# Nanobody mutations against a Desulfovibrio YbeY-like hydrolase

Target, a YbeY-like metal-dependent hydrolase from Desulfovibrio: MDECVVVVEYPAHAWLSPFAPRELAVAVRAMAHTAANLTCSTSLSVDLHLVDDAAIQFANRKYMACAGPTNVLSFPGGEGMRGILLFSLDTFGRECLLYGQEPATHILRLLAHGMGHLAGLGHGAVMDTVCAACFEAARVAVD

Starting nanobody (both chains numbered sequentially): DVQLQASGGGSVQAGGSLRLSCVASQNVFSSSYAGWYRQVPGSQRERVALIIGPLILYAGSVEGRFTISRDNAKNSIYLQMNNLKPEDSAVYYCRAVDDDDYWGQGTQVTVSS

In silico complex, binder last:
Amino acid sequence: MDECVVVVEYPAHAWLSPFAPRELAVAVRAMAHTAANLTCSTSLSVDLHLVDDAAIQFANRKYMACAGPTNVLSFPGGEGMRGILLFSLDTFGRECLLYGQEPATHILRLLAHGMGHLAGLGHGAVMDTVCAACFEAARVAVD
Amino acid sequence: DVQLQASGGGSVQAGGSLRLSCVASQNVFSSSYAGWYRQVPGSQRERVALIIGPLILYAGSVEGRFTISRDNAKNSIYLQMNNLKPEDSAVYYCRAVDDDDYWGQGTQVTVSS
């Protein structure tokens, strides 16, 4: 069984997430299974890292040549390698405050979008369809 | 029951170098997450250097001076610390995460001016 590892960079920050790390692992695994199935891939192995703005900003600059923090970054795995989702709890929290987003819905929406990129999708109708399916699968799995 | 053993700390004058080692009793460093943290008494542990899959991340205060590396054949990670400053004085902890979250016992680094 291919488990999703969820790493909280600073364990004391876990309360900033509406889901416990174990619940997030279930959600991400459901999303990965759904995305792989819809894209006709054999499997999609994913680990989730809950980090702060400093960590995701560093990765964004170094690996994406972009400035500033962001909410989620996707690093697809190569052949036989696991995909990586970096998720900033700091940016997530600000978006919930600034845009009035319900935290449980917002985190699943962001993770589903990240999953679509891990599955090799760009923006468009296929991405929208896969993201919606991933969101619903995760929502049901953590309900 | 994975054991992480950190070593290589010590006292050095500012501008000096140290190399920290962390040896695992099992092959846990080939997983997606390993790294070094540090702690000054009265503060929380802070990130120094991480290996996350193919990614390597550093704290801004050590970028360009510290280098993390991994040797899977020796079940080890290392931290090469150059141009050390008094602000780098801390207990340094290695960490690995696979199914469980493993921490080393720490190694003291003391940098005098």

All structures and binding changes here were predicted by computation, not measured.

## The CDR2 contact surface

Round 1 introduced L50R, L55W and R95L, which were predicted to diminish binding severely. The binder's Leu55 had packed against target Tyr63, Phe75 and Leu86, Arg95 had hydrogen-bonded to the backbone of target Val8 and Glu9, and Leu50 had grazed Glu9. Leucine cannot replace arginine's hydrogen bonds, but the variant had no reliable pose to show which change mattered. The starting design remained the baseline.

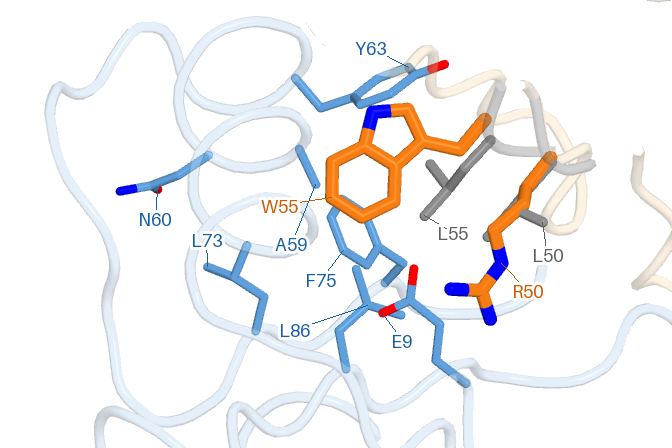
L55W and L50R, overlaid on the earlier pose near target Glu9, Tyr63, Phe75 and Leu86, with old side chains gray, new ones orange and target residues blue. Dashes in these pictures mark polar contacts in a single prediction; the description keeps to bonds found in a majority of the models.

In round 2, S32R, I56T and L57W were computed to be highly unfavorable and were dropped. Ser32 had hydrogen-bonded to target Asp47, the backbone of Ile56 had bonded to target Lys62 and Tyr63, and Leu57 had rested on target Ala55 and Phe58. Tryptophan may have crowded that helix, although the placement was too uncertain to tell.

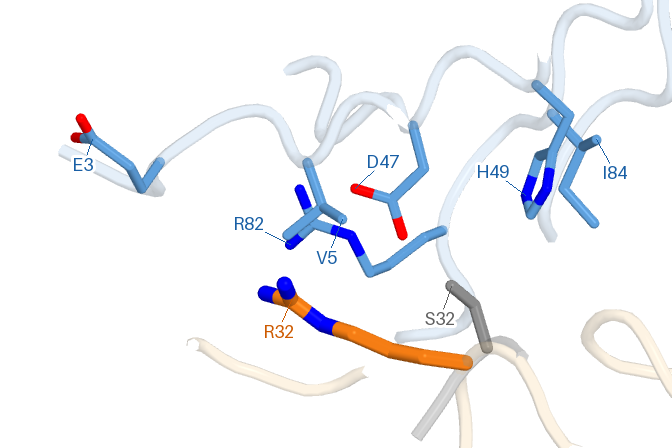
S32R near target Val5, Asp47, His49 and Arg82.

## The target strands around Asp47

The round 3 variant, with L55P and D98R, was expected to be a stronger binder and became the baseline. Asp98 had only brushed target Val5. Arg98 packed on it, formed a salt bridge with target Asp47 and hydrogen-bonded to the backbone of target Glu3, despite lying near the positive target Arg82. Pro55 kept the contacts with Tyr63 and Phe75 but lost Leu86, while binder Tyr33 replaced Ser32 as a hydrogen-bond partner for Asp47. The new charge pairing was a plausible source of the gain, though neither mutation was tested alone.

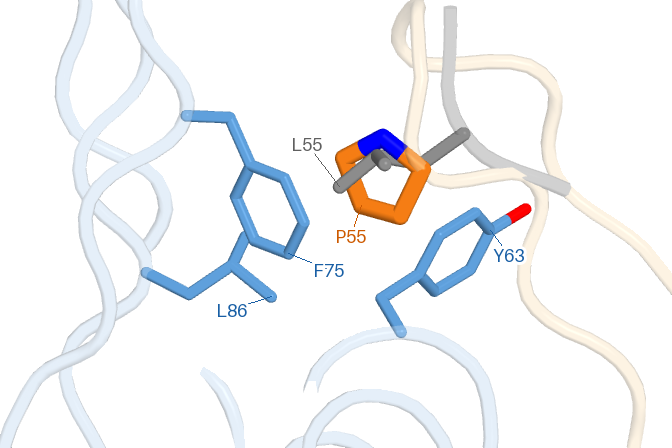
L55P beside target Tyr63, Phe75 and Leu86.

Y33R and R98L, in round 4, were expected to hurt badly and were not kept. Tyr33 had covered target Val7, Asp47, His49 and Ile84, whereas Arg33 merely skimmed Val7 and His49. Leu98 made no lasting contact, and the pose shifted. Both polar links to Asp47 disappeared together, which probably contributed.

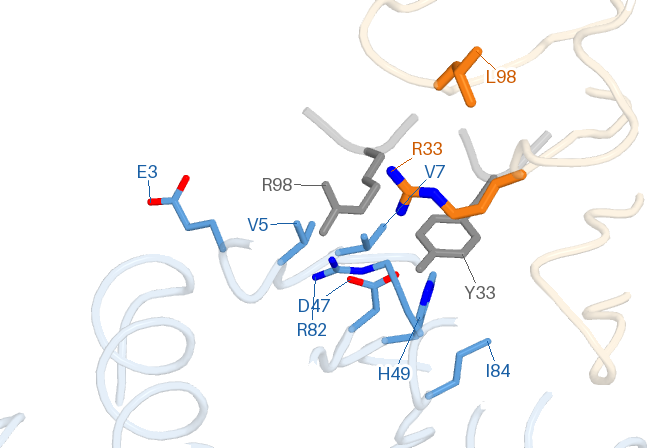
Y33R and R98L near target Val5, Val7, Asp47 and His49.

## The target helix and its neighboring hydrophobic patch

Round 5 combined P54N, L57F and Y58K, and was predicted to diminish binding sharply. Binder Tyr58 had packed on target Phe58, while Pro54 and Leu57 made only glancing contacts. Trading an aromatic ring for a charged lysine may have been costly, but no trustworthy pose emerged to support that reading. The baseline stood.

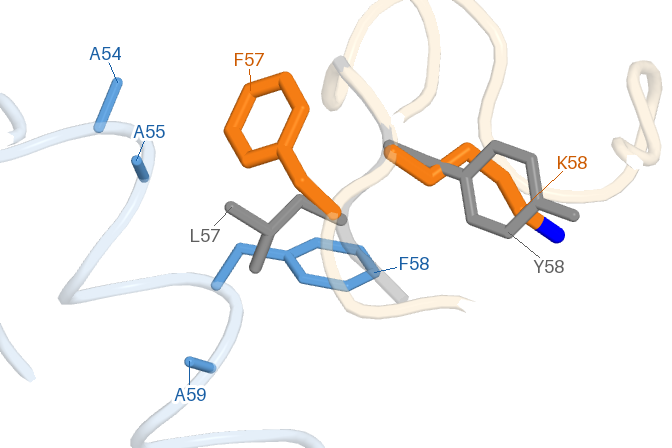
L57F and Y58K, overlaid on the earlier pose beside target Ala54, Ala55, Phe58 and Ala59.

S32Y, P55L and V97I were computed to be unfavorable in round 6 and were set aside. Tyr32 reached target Val5 and Asp47, where serine had no stable contact. Leu55 and Ile97 simply retained their predecessors' partners, Tyr63 and Phe75 for the former and Val7 for the latter. Binder Tyr33 left Asp47 and Ile84 and bonded to target Glu9, so the added bulk seemed to rearrange the interface without improving it.

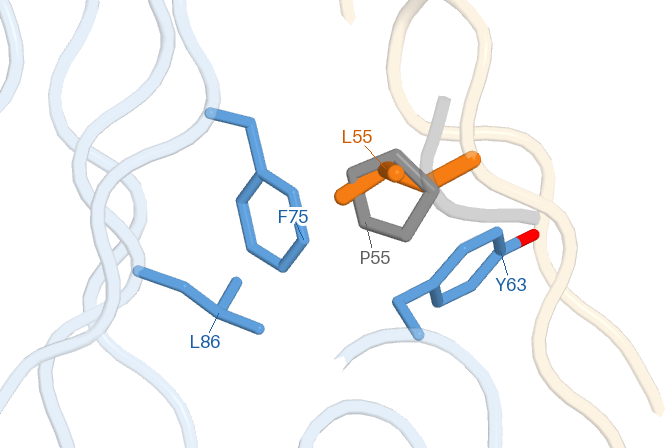
P55L beside target Tyr63, Phe75 and Leu86.

## The central strands and the helix face

In round 7, Y33S, Y58F and D99S were predicted to boost binding, and all three were carried forward. Ser33 gave up tyrosine's broad contacts and only grazed target His49. Binder Phe58 still packed on target Phe58, and Ser99 remained as marginal to target Val5 as aspartate had been. Elsewhere, binder Tyr37 packed on target Glu9, Arg47 regained a backbone hydrogen bond to target Tyr10, and Pro54 settled on target Phe75. The smaller residue 33 may have let the surfaces seat differently, but its role was not isolated.

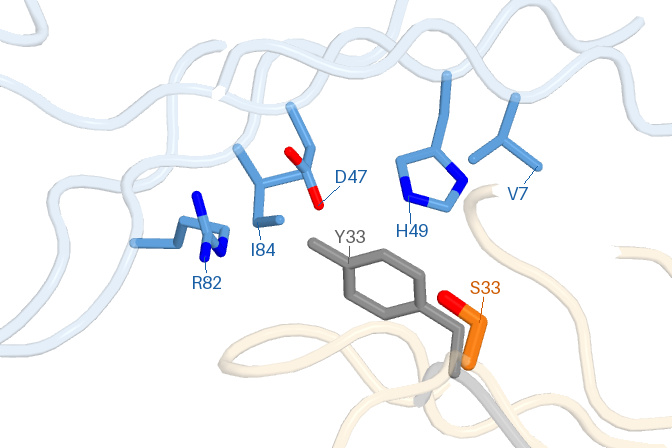
Y33S near target Val7, Asp47, His49 and Ile84.

With P55L, L57F and F58W, the round 8 design was expected to be a weaker binder and was discarded. Phe57 spread from leucine's contact with target Ala59 onto target Ala55, Phe58 and Leu86, while positions 55 and 58 kept their partners. However, binder Tyr37 lost its hold on target Glu9 and Tyr10. More packing on the helix may have come at the expense of that loop.

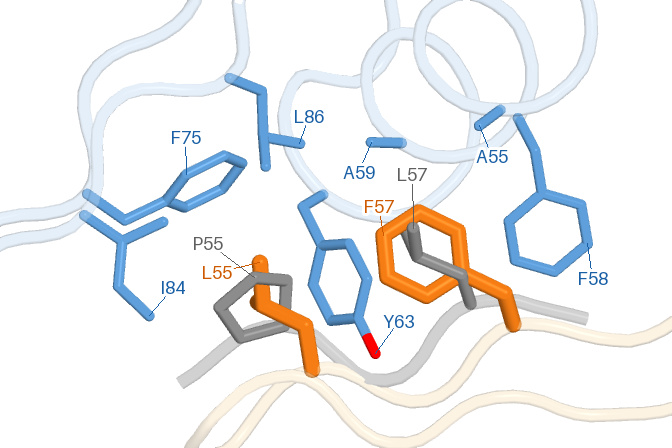
L57F and P55L among target Ala55, Phe58, Ala59, Tyr63, Phe75 and Leu86.

Round 9 tried I52L, F58Y and D100R, which were expected to hurt considerably and were not adopted. Leu52 retained target His49 but lost isoleucine's contact with target Ile84. Tyr58 packed as before, and position 100 had no stable contact with either charge. Binder Tyr37 lost its packing on Glu9 and Tyr10, and Arg47 lost its salt bridge to Glu9, although Arg95 gained one. Isoleucine's branching may fit the strands better, but these shifts did not fully explain so large a drop.

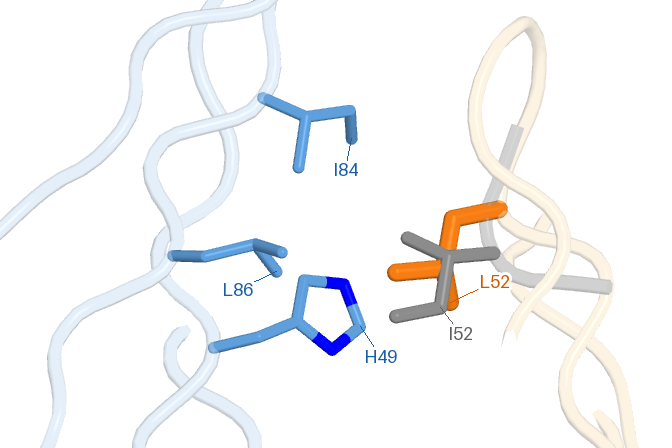
I52L beside target His49, Ile84 and Leu86.

## The strand from Glu3 to Glu9

P54H, V97I and R98K were computed to be roughly neutral in round 10, leaving the baseline unchanged. His54 touched target Met81 in place of proline's Phe75, and Ile97 stayed on target Val7. Lys98 kept Val5 but lost both the salt bridge to Asp47 and the close approach to Arg82. Losing an attraction and a repulsion together may have balanced out.

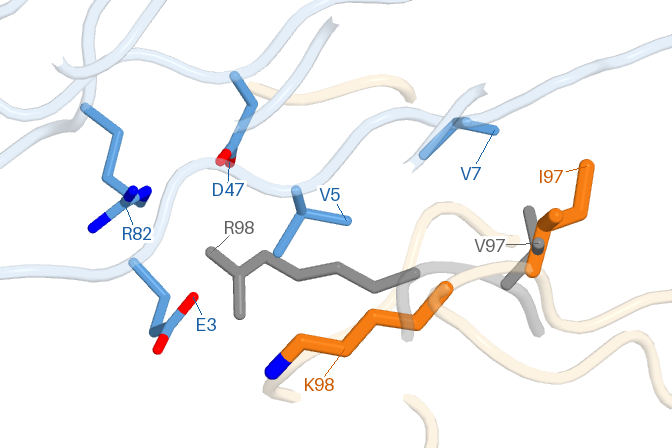
R98K and V97I near target Val5, Val7, Asp47 and Arg82.

Round 11 brought S33W and S99W, a pair computed to be strongly unfavorable and not retained. Both serines had been marginal contacts. Trp33 packed on target Val7, Glu9 and His49, and Trp99 hydrogen-bonded to target Glu3 while spreading over Val5, Val6, Pro21, Arg22 and Ala25. Yet binder Tyr37 lost its packing on Glu9, Arg47 its bond to Tyr10, and Ile52 its contact with Ile84. The large rings may have pried the established interface apart.

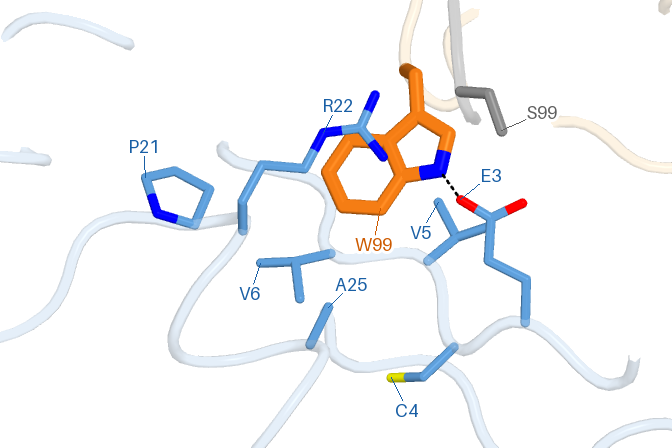
S99W among target Glu3, Val5, Val6, Pro21, Arg22 and Ala25.

Little change in binding was predicted for S33D and F58W in round 12, so the baseline stayed. Asp33 turned serine's faint contact with target His49 into packing and a hydrogen bond, and Trp58 remained on target Phe58. The cost of partly burying a carboxylate may have offset the new bond.

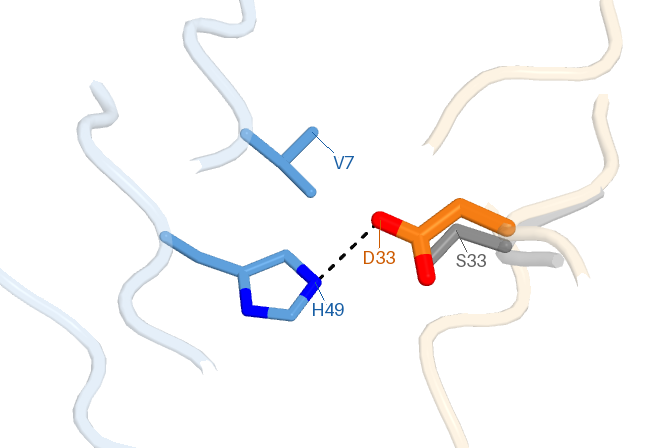
S33D beside target Val7 and His49.

In round 13, S33H, L50R and R95L were expected to give a much weaker binder and were dropped. Ser33 and Leu50 had lightly touched target His49 and Glu9, respectively, and Arg95 had bonded to the Glu9 backbone. As in round 1, which shared L50R and R95L, no dependable pose was found. That cast suspicion on the pair without separating them.

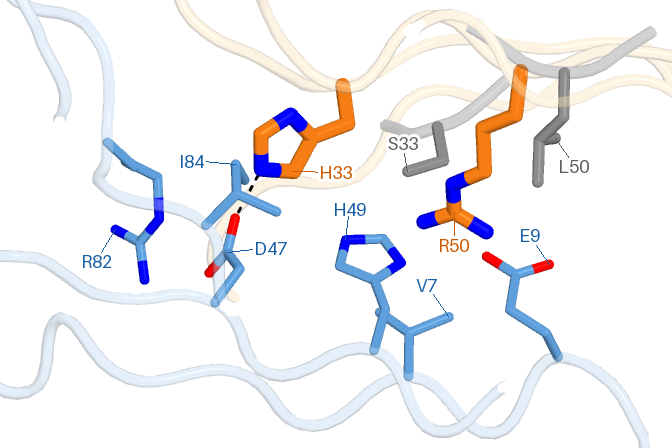
S33H and L50R near target Val7, Glu9, Asp47 and His49.

## The patch around Phe75 and the Glu9 loop

S31F, P55I and V97A were expected to help in round 14 and formed the new baseline. Ile55 kept target Tyr63 and Phe75 and extended to Ile84 and Leu86, apparently filling this hydrophobic patch more completely than proline. Ala97 largely withdrew from target Val7, and Phe31, like serine, had no persistent contact. Target Glu9 lost its links to binder Tyr37 and Arg47 but gained a hydrogen bond from Ser33, while binder Arg45 engaged target Tyr10. The gain belonged to the combination.

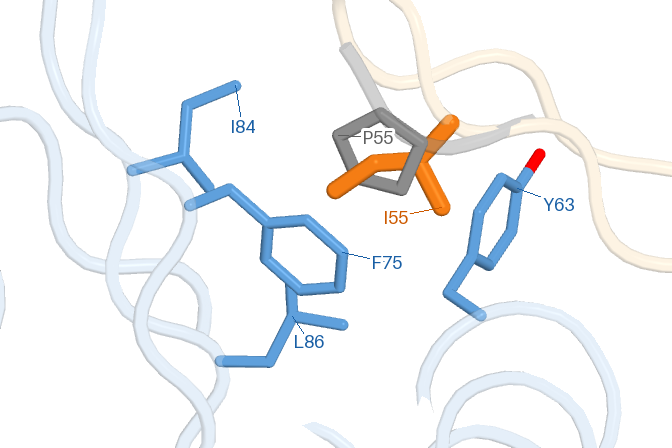
P55I beside target Tyr63, Phe75, Ile84 and Leu86.

Round 15 tested L50H and I55K, which were predicted to diminish binding greatly and were left out. Leu50 had by then packed on target Glu9, and Ile55 had occupied the hydrophobic patch. Lysine's charge would be expected to suit that patch poorly, though the variant could not be placed with confidence.

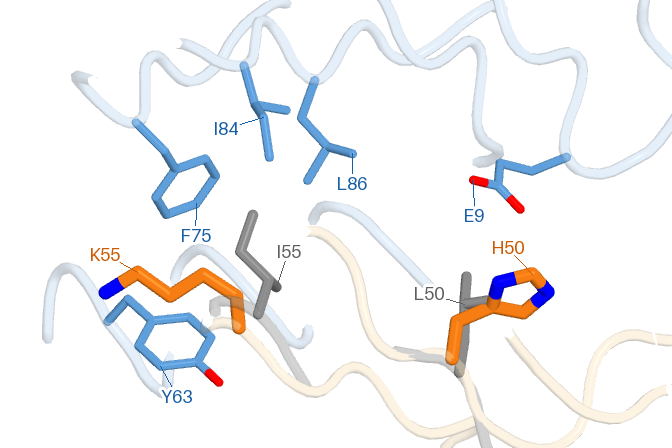
I55K and L50H near target Glu9, Tyr63, Phe75, Ile84 and Leu86.

The round 16 mutations, S33G, L50T and I55V, were computed to be very unfavorable and were not kept. Gly33 lost serine's hydrogen bond to target Glu9, Thr50 scarcely reached that residue, and Val55 held Tyr63 and Phe75 but fell short of Ile84 and Leu86. Binder Arg45 and Arg47 also lost hydrogen bonds to target Tyr10. Shrinking these side chains together probably left the interface underfilled.

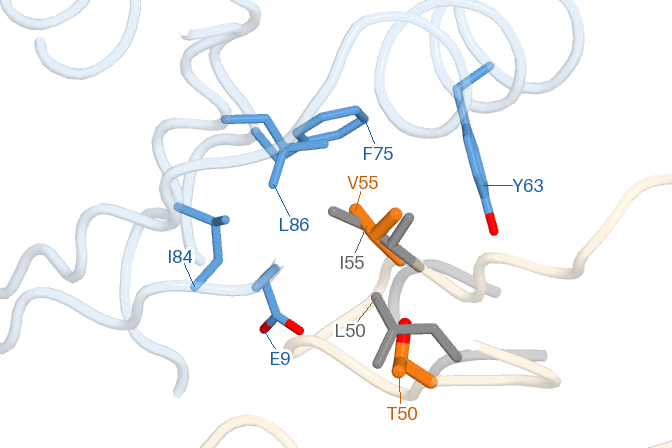
I55V and L50T near target Glu9, Tyr63, Phe75, Ile84 and Leu86.

## What the predictions favor

The round 14 design was the best overall. It carried S31F, Y33S, L55I, Y58F, V97A, D98R and D99S relative to the start, had a confidently modelled interface, and was expected to be a much stronger binder.

Final sequence: DVQLQASGGGSVQAGGSLRLSCVASQNVFSFSSAGWYRQVPGSQRERVALIIGPIILFAGSVEGRFTISRDNAKNSIYLQMNNLKPEDSAVYYCRAARSDDYWGQGTQVTVSS

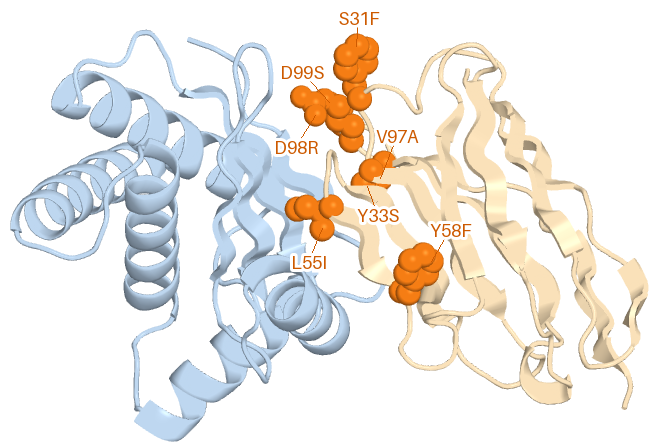
The final complex, with the target pale blue, the binder pale orange and side chains that differ from the start as orange spheres.

The predictions favored hydrophobic CDR2 side chains of moderate size: Ile55 against target Tyr63, Phe75, Ile84 and Leu86, Ile52 against His49 and Ile84, and Leu57 along the helix. Every confident pose appeared to keep an aromatic at binder position 58 on target Phe58. Binder Glu63 paired with target Arg61, and the Ile56 backbone bonded to Lys62 and Tyr63.

Around target Glu9 and Tyr10, the favored arrangement combined a small polar residue at binder position 33 with Leu50, Arg95 and the framework residues Tyr37, Arg45, Arg47 and Trp103. Arg47 also paired with target Asp52. A positive residue at position 98 suited the region near target Asp47, with lysine appearing tolerable in place of arginine.

Because mutations always came in groups, the cautions are inferences. The predictions argued against replacing Leu50 or Arg95, putting charge at positions 55 or 58, and adding bulky rings that gained contacts while loosening the binder's hold on the Glu9 and Tyr10 loop.